The starting design is a 64-residue minibinder whose two helices and connecting loop lie across the strands and neighbouring loops of its target, a PLAT domain-containing protein from Euteleostomi.

Target sequence: MGHYADQFKDRATFGFTKLYLNTADARVFARWRYKVSITLSGKSSVRGYINVALYGTGGNTKQYQIFQGKLQPPKSYTEIIDVEIDVGSVNKVKFLWNNNIINPTLPRLGAAKITVQDGKDGNVYNFCGSETVREDVLQTLMPC

Starting binder: MTRAEREDRYLDEHEEEFRRLFNRERRRFMAANPGLSNDDPALNRGFRRIFRRVQRRILRPVDQ

Predicted starting complex, target first:
Amino acid sequence: MGHYADQFKDRATFGFTKLYLNTADARVFARWRYKVSITLSGKSSVRGYINVALYGTGGNTKQYQIFQGKLQPPKSYTEIIDVEIDVGSVNKVKFLWNNNIINPTLPRLGAAKITVQDGKDGNVYNFCGSETVREDVLQTLMPC
Amino acid sequence: MTRAEREDRYLDEHEEEFRRLFNRERRRFMAANPGLSNDDPALNRGFRRIFRRVQRRILRPVDQ
């Protein structure tokens, strides 16, 4: 029970609100909130998931899932993530899409645009991509 | 209608359950593997394994 109670406060609103659970043996709790929007690119729909990791002047995050389900370019997907560090000024994003279907059509997807809004100060960072790739190929998007 | 088309329809009809199960397993996996970097293939293999397992579980009625 204690392990799963750590993310319940103020999840419906965007902003800098954190709940710390103080314990020496503890779960690491995310303290920094980012709103991430991904606009997909590609020619076909694929069931799977899309993840991002944020990179900035303060370091980088682990991969966080933005969406799982039917990936339907050119649709946009948005998620608020609570991450483990203050990334600072976001200057790079890594993007991954994946599926688990053995598909002889060898589908290719990418991210045309990724937008990151820092919940601490409201700053918005934009990243652009021009390629589609096979599943499980980590892509780097740079500022645009 | 092909089997793939039937499965895809069924997954669409059960998207919320799929999402709930996948996220639960993903959170457990991440908690158990805090040291995996974003570039580590083991991270992506873990996510793919979870996806496949959840999909098979959801599709079990269709396989009958």

Helix 1 runs past target Arg47, Lys70, Gln68 and Gln65, the loop settles around target Gln63, and helix 2 returns over target Tyr49 and Asn100. However plausible, all the structures and binding effects here are computed, not measured. Each candidate makes substitutions in the reference, the best binder so far.

## Candidate 1: p.Asn38Gln

In the binder's loop, Asn38 hydrogen-bonds to target Tyr55 and the backbone of Thr61 and Gln63. Lengthening it to glutamine is predicted to diminish binding. No reliable pose emerges, but the extra methylene may be too much for this niche.

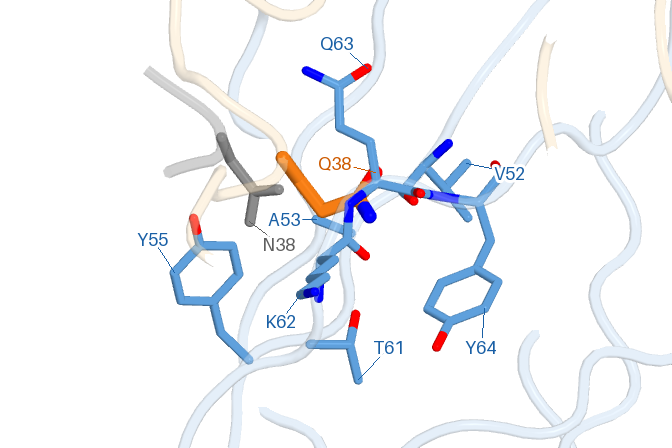
p.Asn38Gln overlaid on the reference pose near Tyr55, Thr61 and Gln63, with the old side chain gray, the new one orange and target residues blue. These views use one predicted model apiece and draw its polar contacts as dashes; the text goes by what most predictions agree on, which may be fewer bonds.

## Candidate 2: p.Asp8Pro

Asp8, in helix 1, forms salt bridges with target Arg47 and Lys70. Predicted binding diminishes with proline, and the binder's placement becomes uncertain. Proline removes the charge and tends to disturb helices, and either could be responsible.

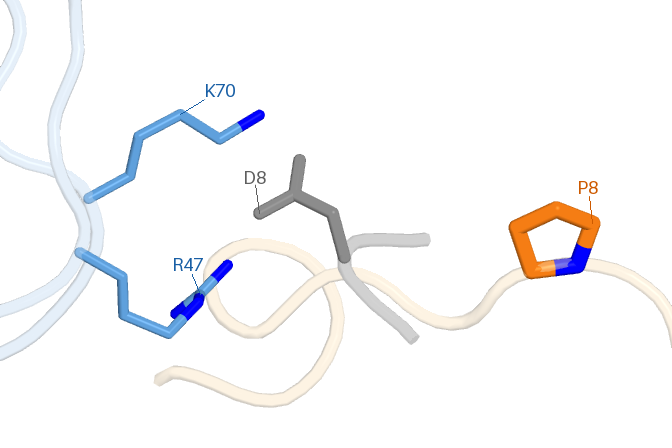
p.Asp8Pro overlaid on the reference pose beside target Arg47 and Lys70.

## Candidate 3: p.Gln55Met

From helix 2, Gln55 only grazes target Arg47, Asn100 and Ile101. Methionine is predicted to diminish binding. The complex cannot be modelled with confidence, and such light original contacts do not explain the loss.

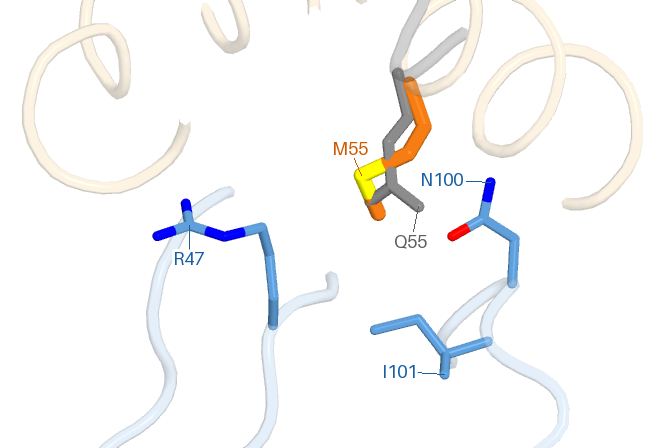
p.Gln55Met overlaid on the reference pose near target Arg47, Asn100 and Ile101.

## Candidate 4: p.Asn38Pro

Proline replaces the binder amide that bonds to target Tyr55 and the nearby backbone. Predicted binding is essentially unchanged, and the reference keeps asparagine. Pro38 rests against target Ala53 and retains the main-chain hydrogen bond to Gln63. Taken with the glutamine result, this suggests that compactness matters more here than the amide.

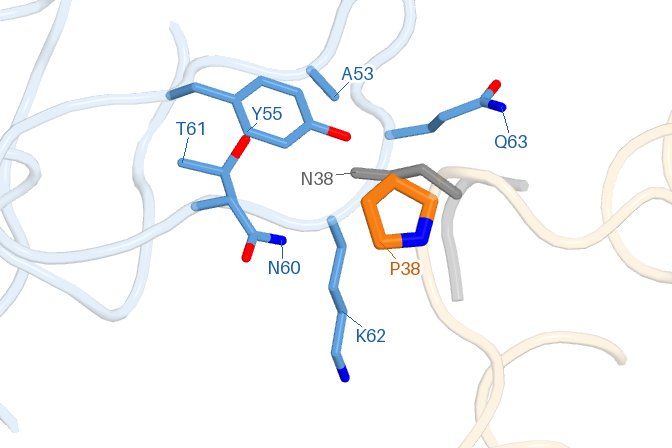
p.Asn38Pro with target Ala53, Tyr55 and Gln63.

## Candidate 5: p.Phe18Ala

The ring of binder Phe18 leans on target Gln68. Trimming it to alanine leaves modelled binding about level, so the substitution is not kept. Ala18 hardly reaches Gln68, but binder Phe51 now contacts that residue, perhaps compensating.

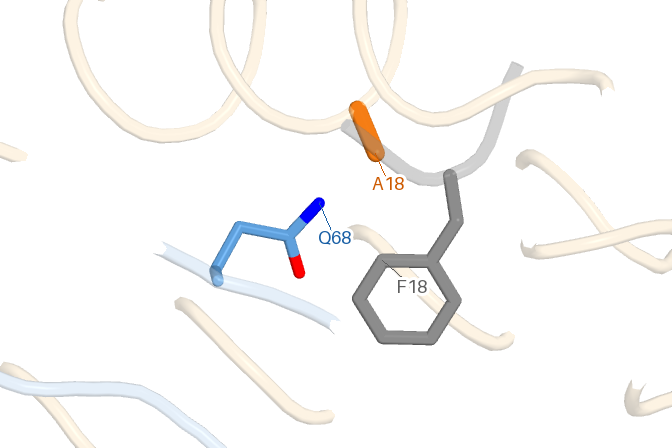
p.Phe18Ala beside target Gln68.

## Candidate 6: p.Phe51Met

Phe51, in helix 2, covers target Arg47, Gly48, Tyr49 and Asn100. With methionine, binding is expected to diminish. There is no dependable pose to inspect, though a flexible chain plausibly covers this patch less well than a flat ring.

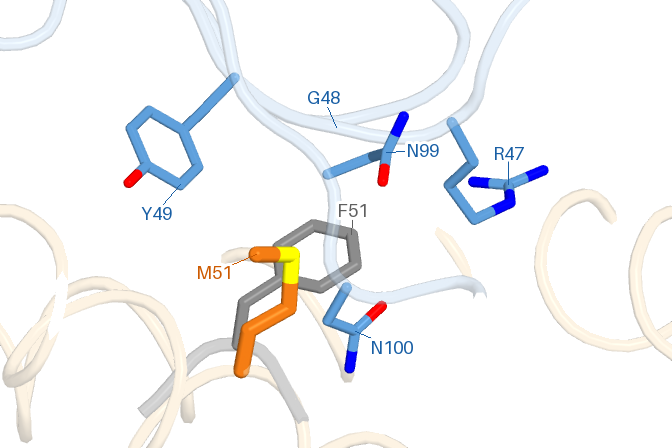
p.Phe51Met overlaid on the reference pose against target Arg47, Gly48, Tyr49 and Asn100.

## Candidate 7: p.Pro34Ala

Pro34, in the binder's loop, brushes target Lys62. Alanine is predicted to boost binding, and this candidate becomes the reference. The Ala34 backbone hydrogen-bonds to Lys62, while binder Arg19 gains a bond to the backbone of target Gln68. Removing the proline ring probably lets the loop settle more comfortably.

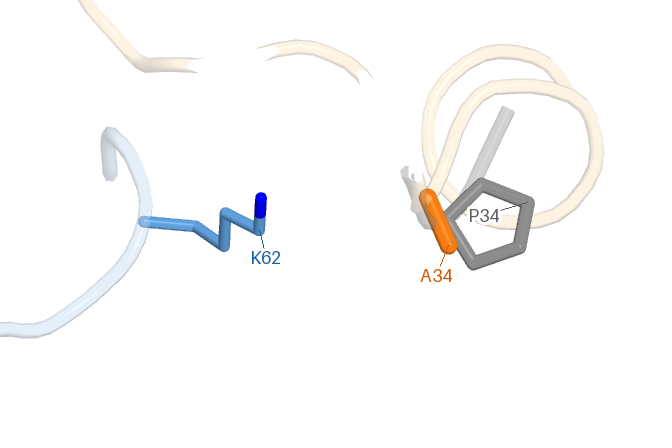
p.Pro34Ala beside target Lys62.

## Candidate 8: p.Arg26Gln

Arg26, in helix 1, makes only glancing contact with target Gln65. Glutamine brings a large predicted boost in binding and joins Ala34 in the reference. It lightly touches target Tyr49, Asn51 and Gln65, too little to explain the gain. A shorter, neutral side chain may be easier to accommodate against this uncharged polar patch.

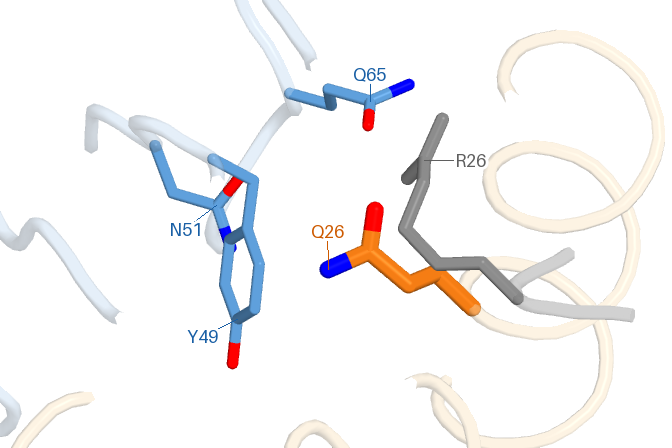
p.Arg26Gln with target Tyr49, Asn51 and Gln65.

## Candidate 9: p.Leu43Ala/p.Phe51Leu

In the current reference, binder Leu43 skims target Gln63, while binder Phe51 lies against target Gly48, Tyr49, Gln68, Asn99 and Asn100. Together, the substitutions are predicted to diminish binding sharply. No trustworthy pose results. Both remove hydrophobic surface from helix 2, but this candidate cannot separate their effects.

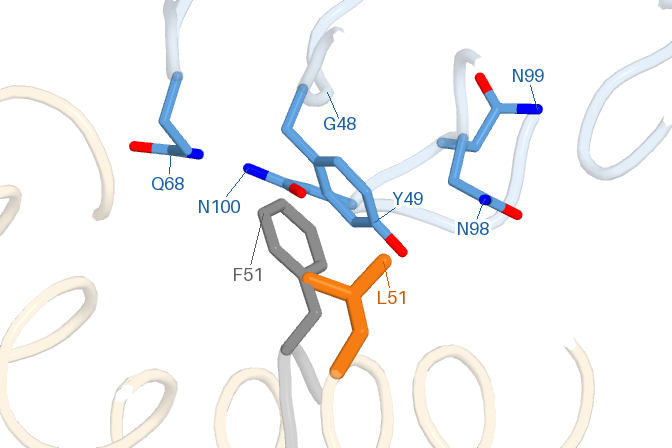
p.Phe51Leu with target Gly48, Tyr49, Gln68 and Asn100.

## Candidate 10: p.Met30Tyr/p.Asp39Gln

Binder Met30 rests on target Lys62, and binder Asp39 pairs with target Lys94. Replacing both greatly diminishes computed binding. Tyr30 keeps the Lys62 contact and bonds to the backbone of target Gln63, while Gln39 trades the salt bridge for contact with target Leu138. Elsewhere, binder Glu15 and Asn44 gain contacts, and binder Gln55 loses a hydrogen bond to target Asn100. The missing charge pair is a reasonable suspect, although tyrosine's bulk could contribute.

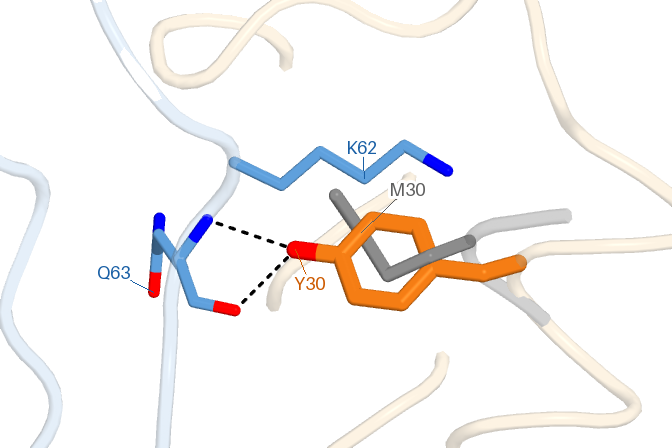
p.Met30Tyr beside target Lys62 and Gln63.

## Candidate 11: p.Leu11Val

Leu11, in helix 1, sits against target Arg47. Valine is predicted to diminish binding severely, leaving the pose uncertain. Its shorter, beta-branched side chain may both fall short of the arginine and suit the helix less well.

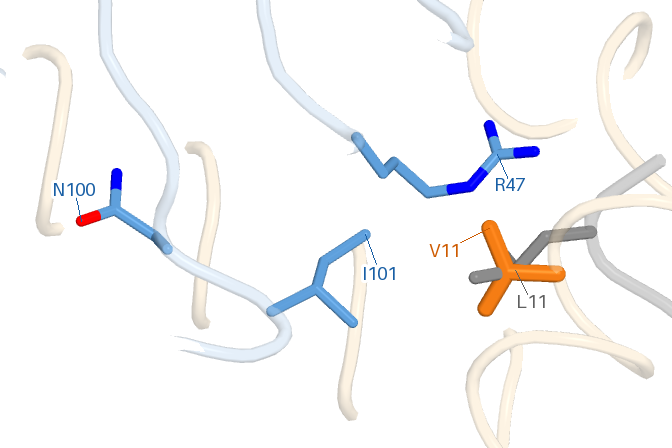
p.Leu11Val with target Arg47, Asn100 and Ile101.

## Candidate 12: p.Phe51Leu

Here the only change is to binder Phe51, whose ring spans target Gly48, Tyr49, Gln68, Asn99 and Asn100. Modelled binding is greatly diminished. Leucine holds on to just Tyr49 and Asn100. As with methionine, the likely cost is the broad aromatic face, and this substitution alone could account for candidate 9.

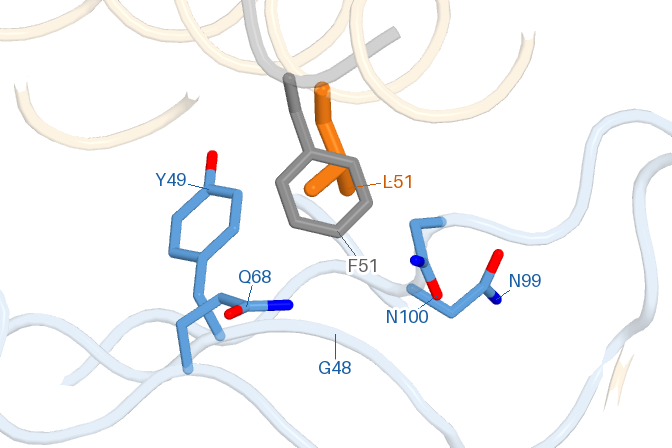
p.Phe51Leu against target Gly48, Tyr49, Gln68, Asn99 and Asn100.

## Candidate 13: p.Gln26Lys

Lysine replaces binder Gln26, which sits lightly against target Tyr49, Asn51 and Gln65. The prediction is for much diminished binding, with no reliable placement. Both lysine and arginine trail glutamine, suggesting that long, positively charged side chains are unwelcome here.

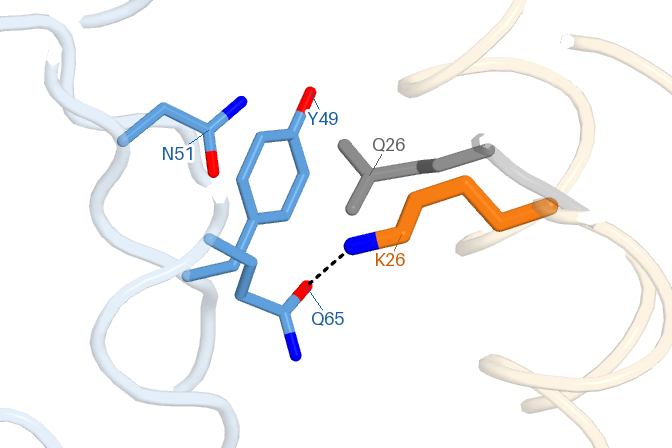
p.Gln26Lys near target Tyr49, Asn51 and Gln65.

## Candidate 14: p.Phe22Ala

Phe22, in helix 1, presses on target Tyr49 and Gln68. Cutting it back to alanine is expected to diminish binding substantially. Ala22 makes no lasting contact with the target, so this ring, unlike binder Phe18, appears to supply packing that is hard to replace.

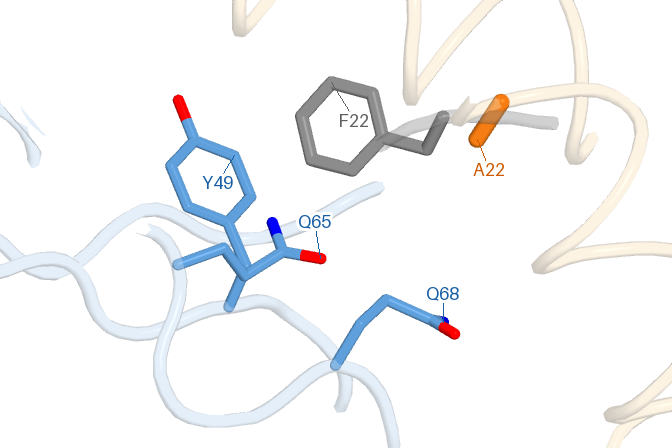
p.Phe22Ala with target Tyr49, Gln65 and Gln68.

## Candidate 15: p.Met30Gln/p.Phe51Tyr

Binder Met30 contacts target Lys62, and binder Phe51 covers the patch around target Tyr49 and Asn100. The pair is predicted to boost binding strongly, and both substitutions enter the reference. Gln30 stays on Lys62 and adds a hydrogen bond to the backbone of target Gln63. Tyr51 keeps the ring's contacts except target Gln68, where binder Glu15 and Arg19 gain interactions.

Adding polarity while preserving the ring may help, but neither substitution can take sole credit. Tyr30 makes a similar backbone bond in candidate 10, so that bond is no guarantee of improvement.

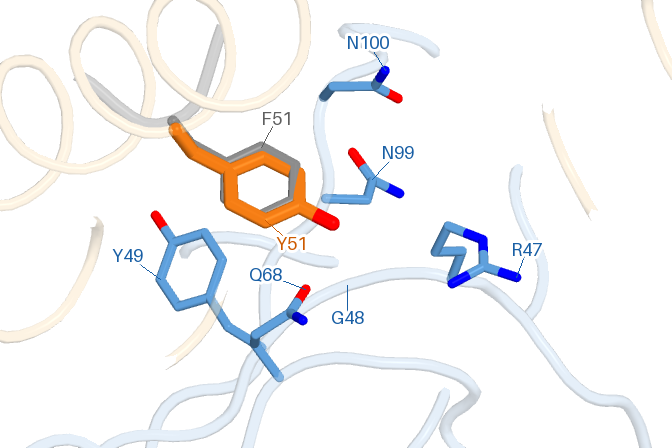
p.Phe51Tyr against target Gly48, Tyr49, Asn99 and Asn100.

## Candidate 16: p.Leu11Asp/p.Arg19Asn

Binder Leu11 lies on target Arg47, while binder Arg19 touches target Gln68 and forms a salt bridge with Glu79. Changing both diminishes predicted binding. Asp11 adds a salt bridge to Arg47, and Asn19 hydrogen-bonds to target Gln65 and the Gln68 backbone. However, the Glu79 pairing disappears, and binder Arg48 loses its links to target Asn98 and Glu135. Those losses, or the lower helix propensity of both new residues, may outweigh the gains.

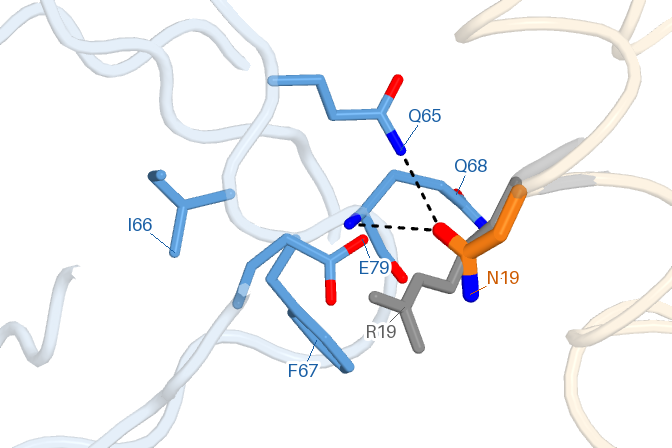
p.Arg19Asn with target Gln65, Gln68 and Glu79.

## Candidate 17: p.Arg19Glu

This substitution reverses the charge of binder Arg19, the partner of target Gln68 and Glu79. Computed binding hardly moves, and arginine stays in the reference. Glu19 still touches Gln68 and makes a backbone hydrogen bond with target Gln65, while binder Asn23 and Gln26 gain bonds to target Gln65 and Asn51, respectively. The salt bridge therefore seems replaceable.

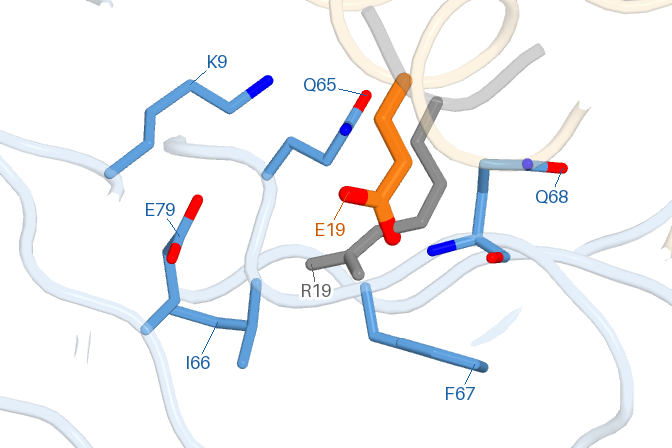
p.Arg19Glu near target Gln65, Gln68 and Glu79.

## Candidate 18: p.Gln30Asp/p.Phe47Leu

Binder Gln30 touches target Lys62 and bonds to the backbone of Gln63, a residue that binder Phe47 also contacts. This combination is predicted to diminish binding steeply. Both new residues keep those packing contacts, but Asp30 lacks the hydrogen bond. Binder Arg19 and Phe22 also lose their packing against target Gln68 and Tyr49, respectively. The smaller side chains may shift how helix 1 sits, though their separate effects are unknown.

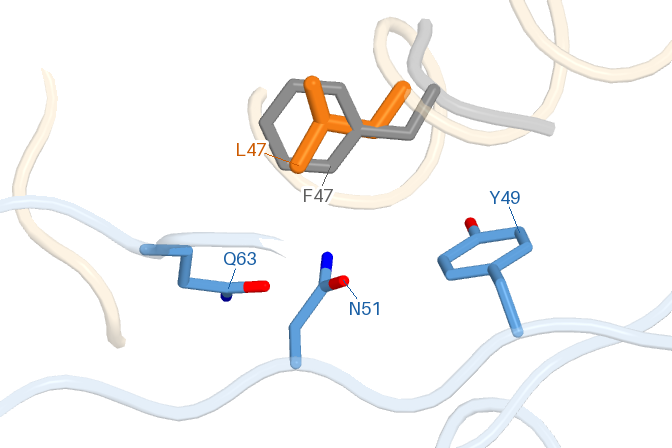
p.Phe47Leu with target Tyr49, Asn51 and Gln63.

## What this target wants

The best design is candidate 15, which carries p.Arg26Gln/p.Met30Gln/p.Pro34Ala/p.Phe51Tyr. Its interface is confidently modelled, and it is predicted to bind far better than the start.

Final binder: MTRAEREDRYLDEHEEEFRRLFNREQRRFQAANAGLSNDDPALNRGFRRIYRRVQRRILRPVDQ

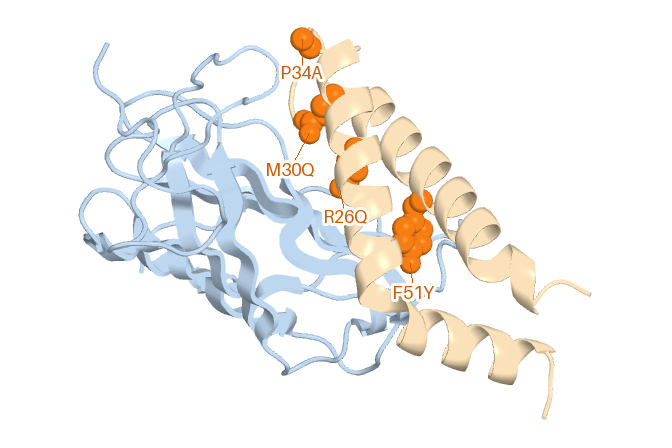
The whole final complex, with the target pale blue, the binder pale orange and the side chains that differ from the start as orange spheres.

The predictions favor aromatic rings at binder positions 22 and 51, around target Tyr49. Nearby they favor neutral polar groups: Gln26, which in the final model bonds to target Gln65, and Gln30, tested only alongside Tyr51, reaching the target's Gln63 backbone. The binder's loop does best with alanine at 34 and a compact residue at 38.

The target's basic residues appear well served by binder Asp8 and Leu11 at Arg47, and by binder Asp39 at Lys94, although neither acid's charge is tested cleanly. Binder positions 18 and 19 are more forgiving. The predictions argue against aliphatic replacements for the rings at 22 and 51, positive charge at 26, proline at 8, valine at 11, glutamine at 38 and methionine at 55.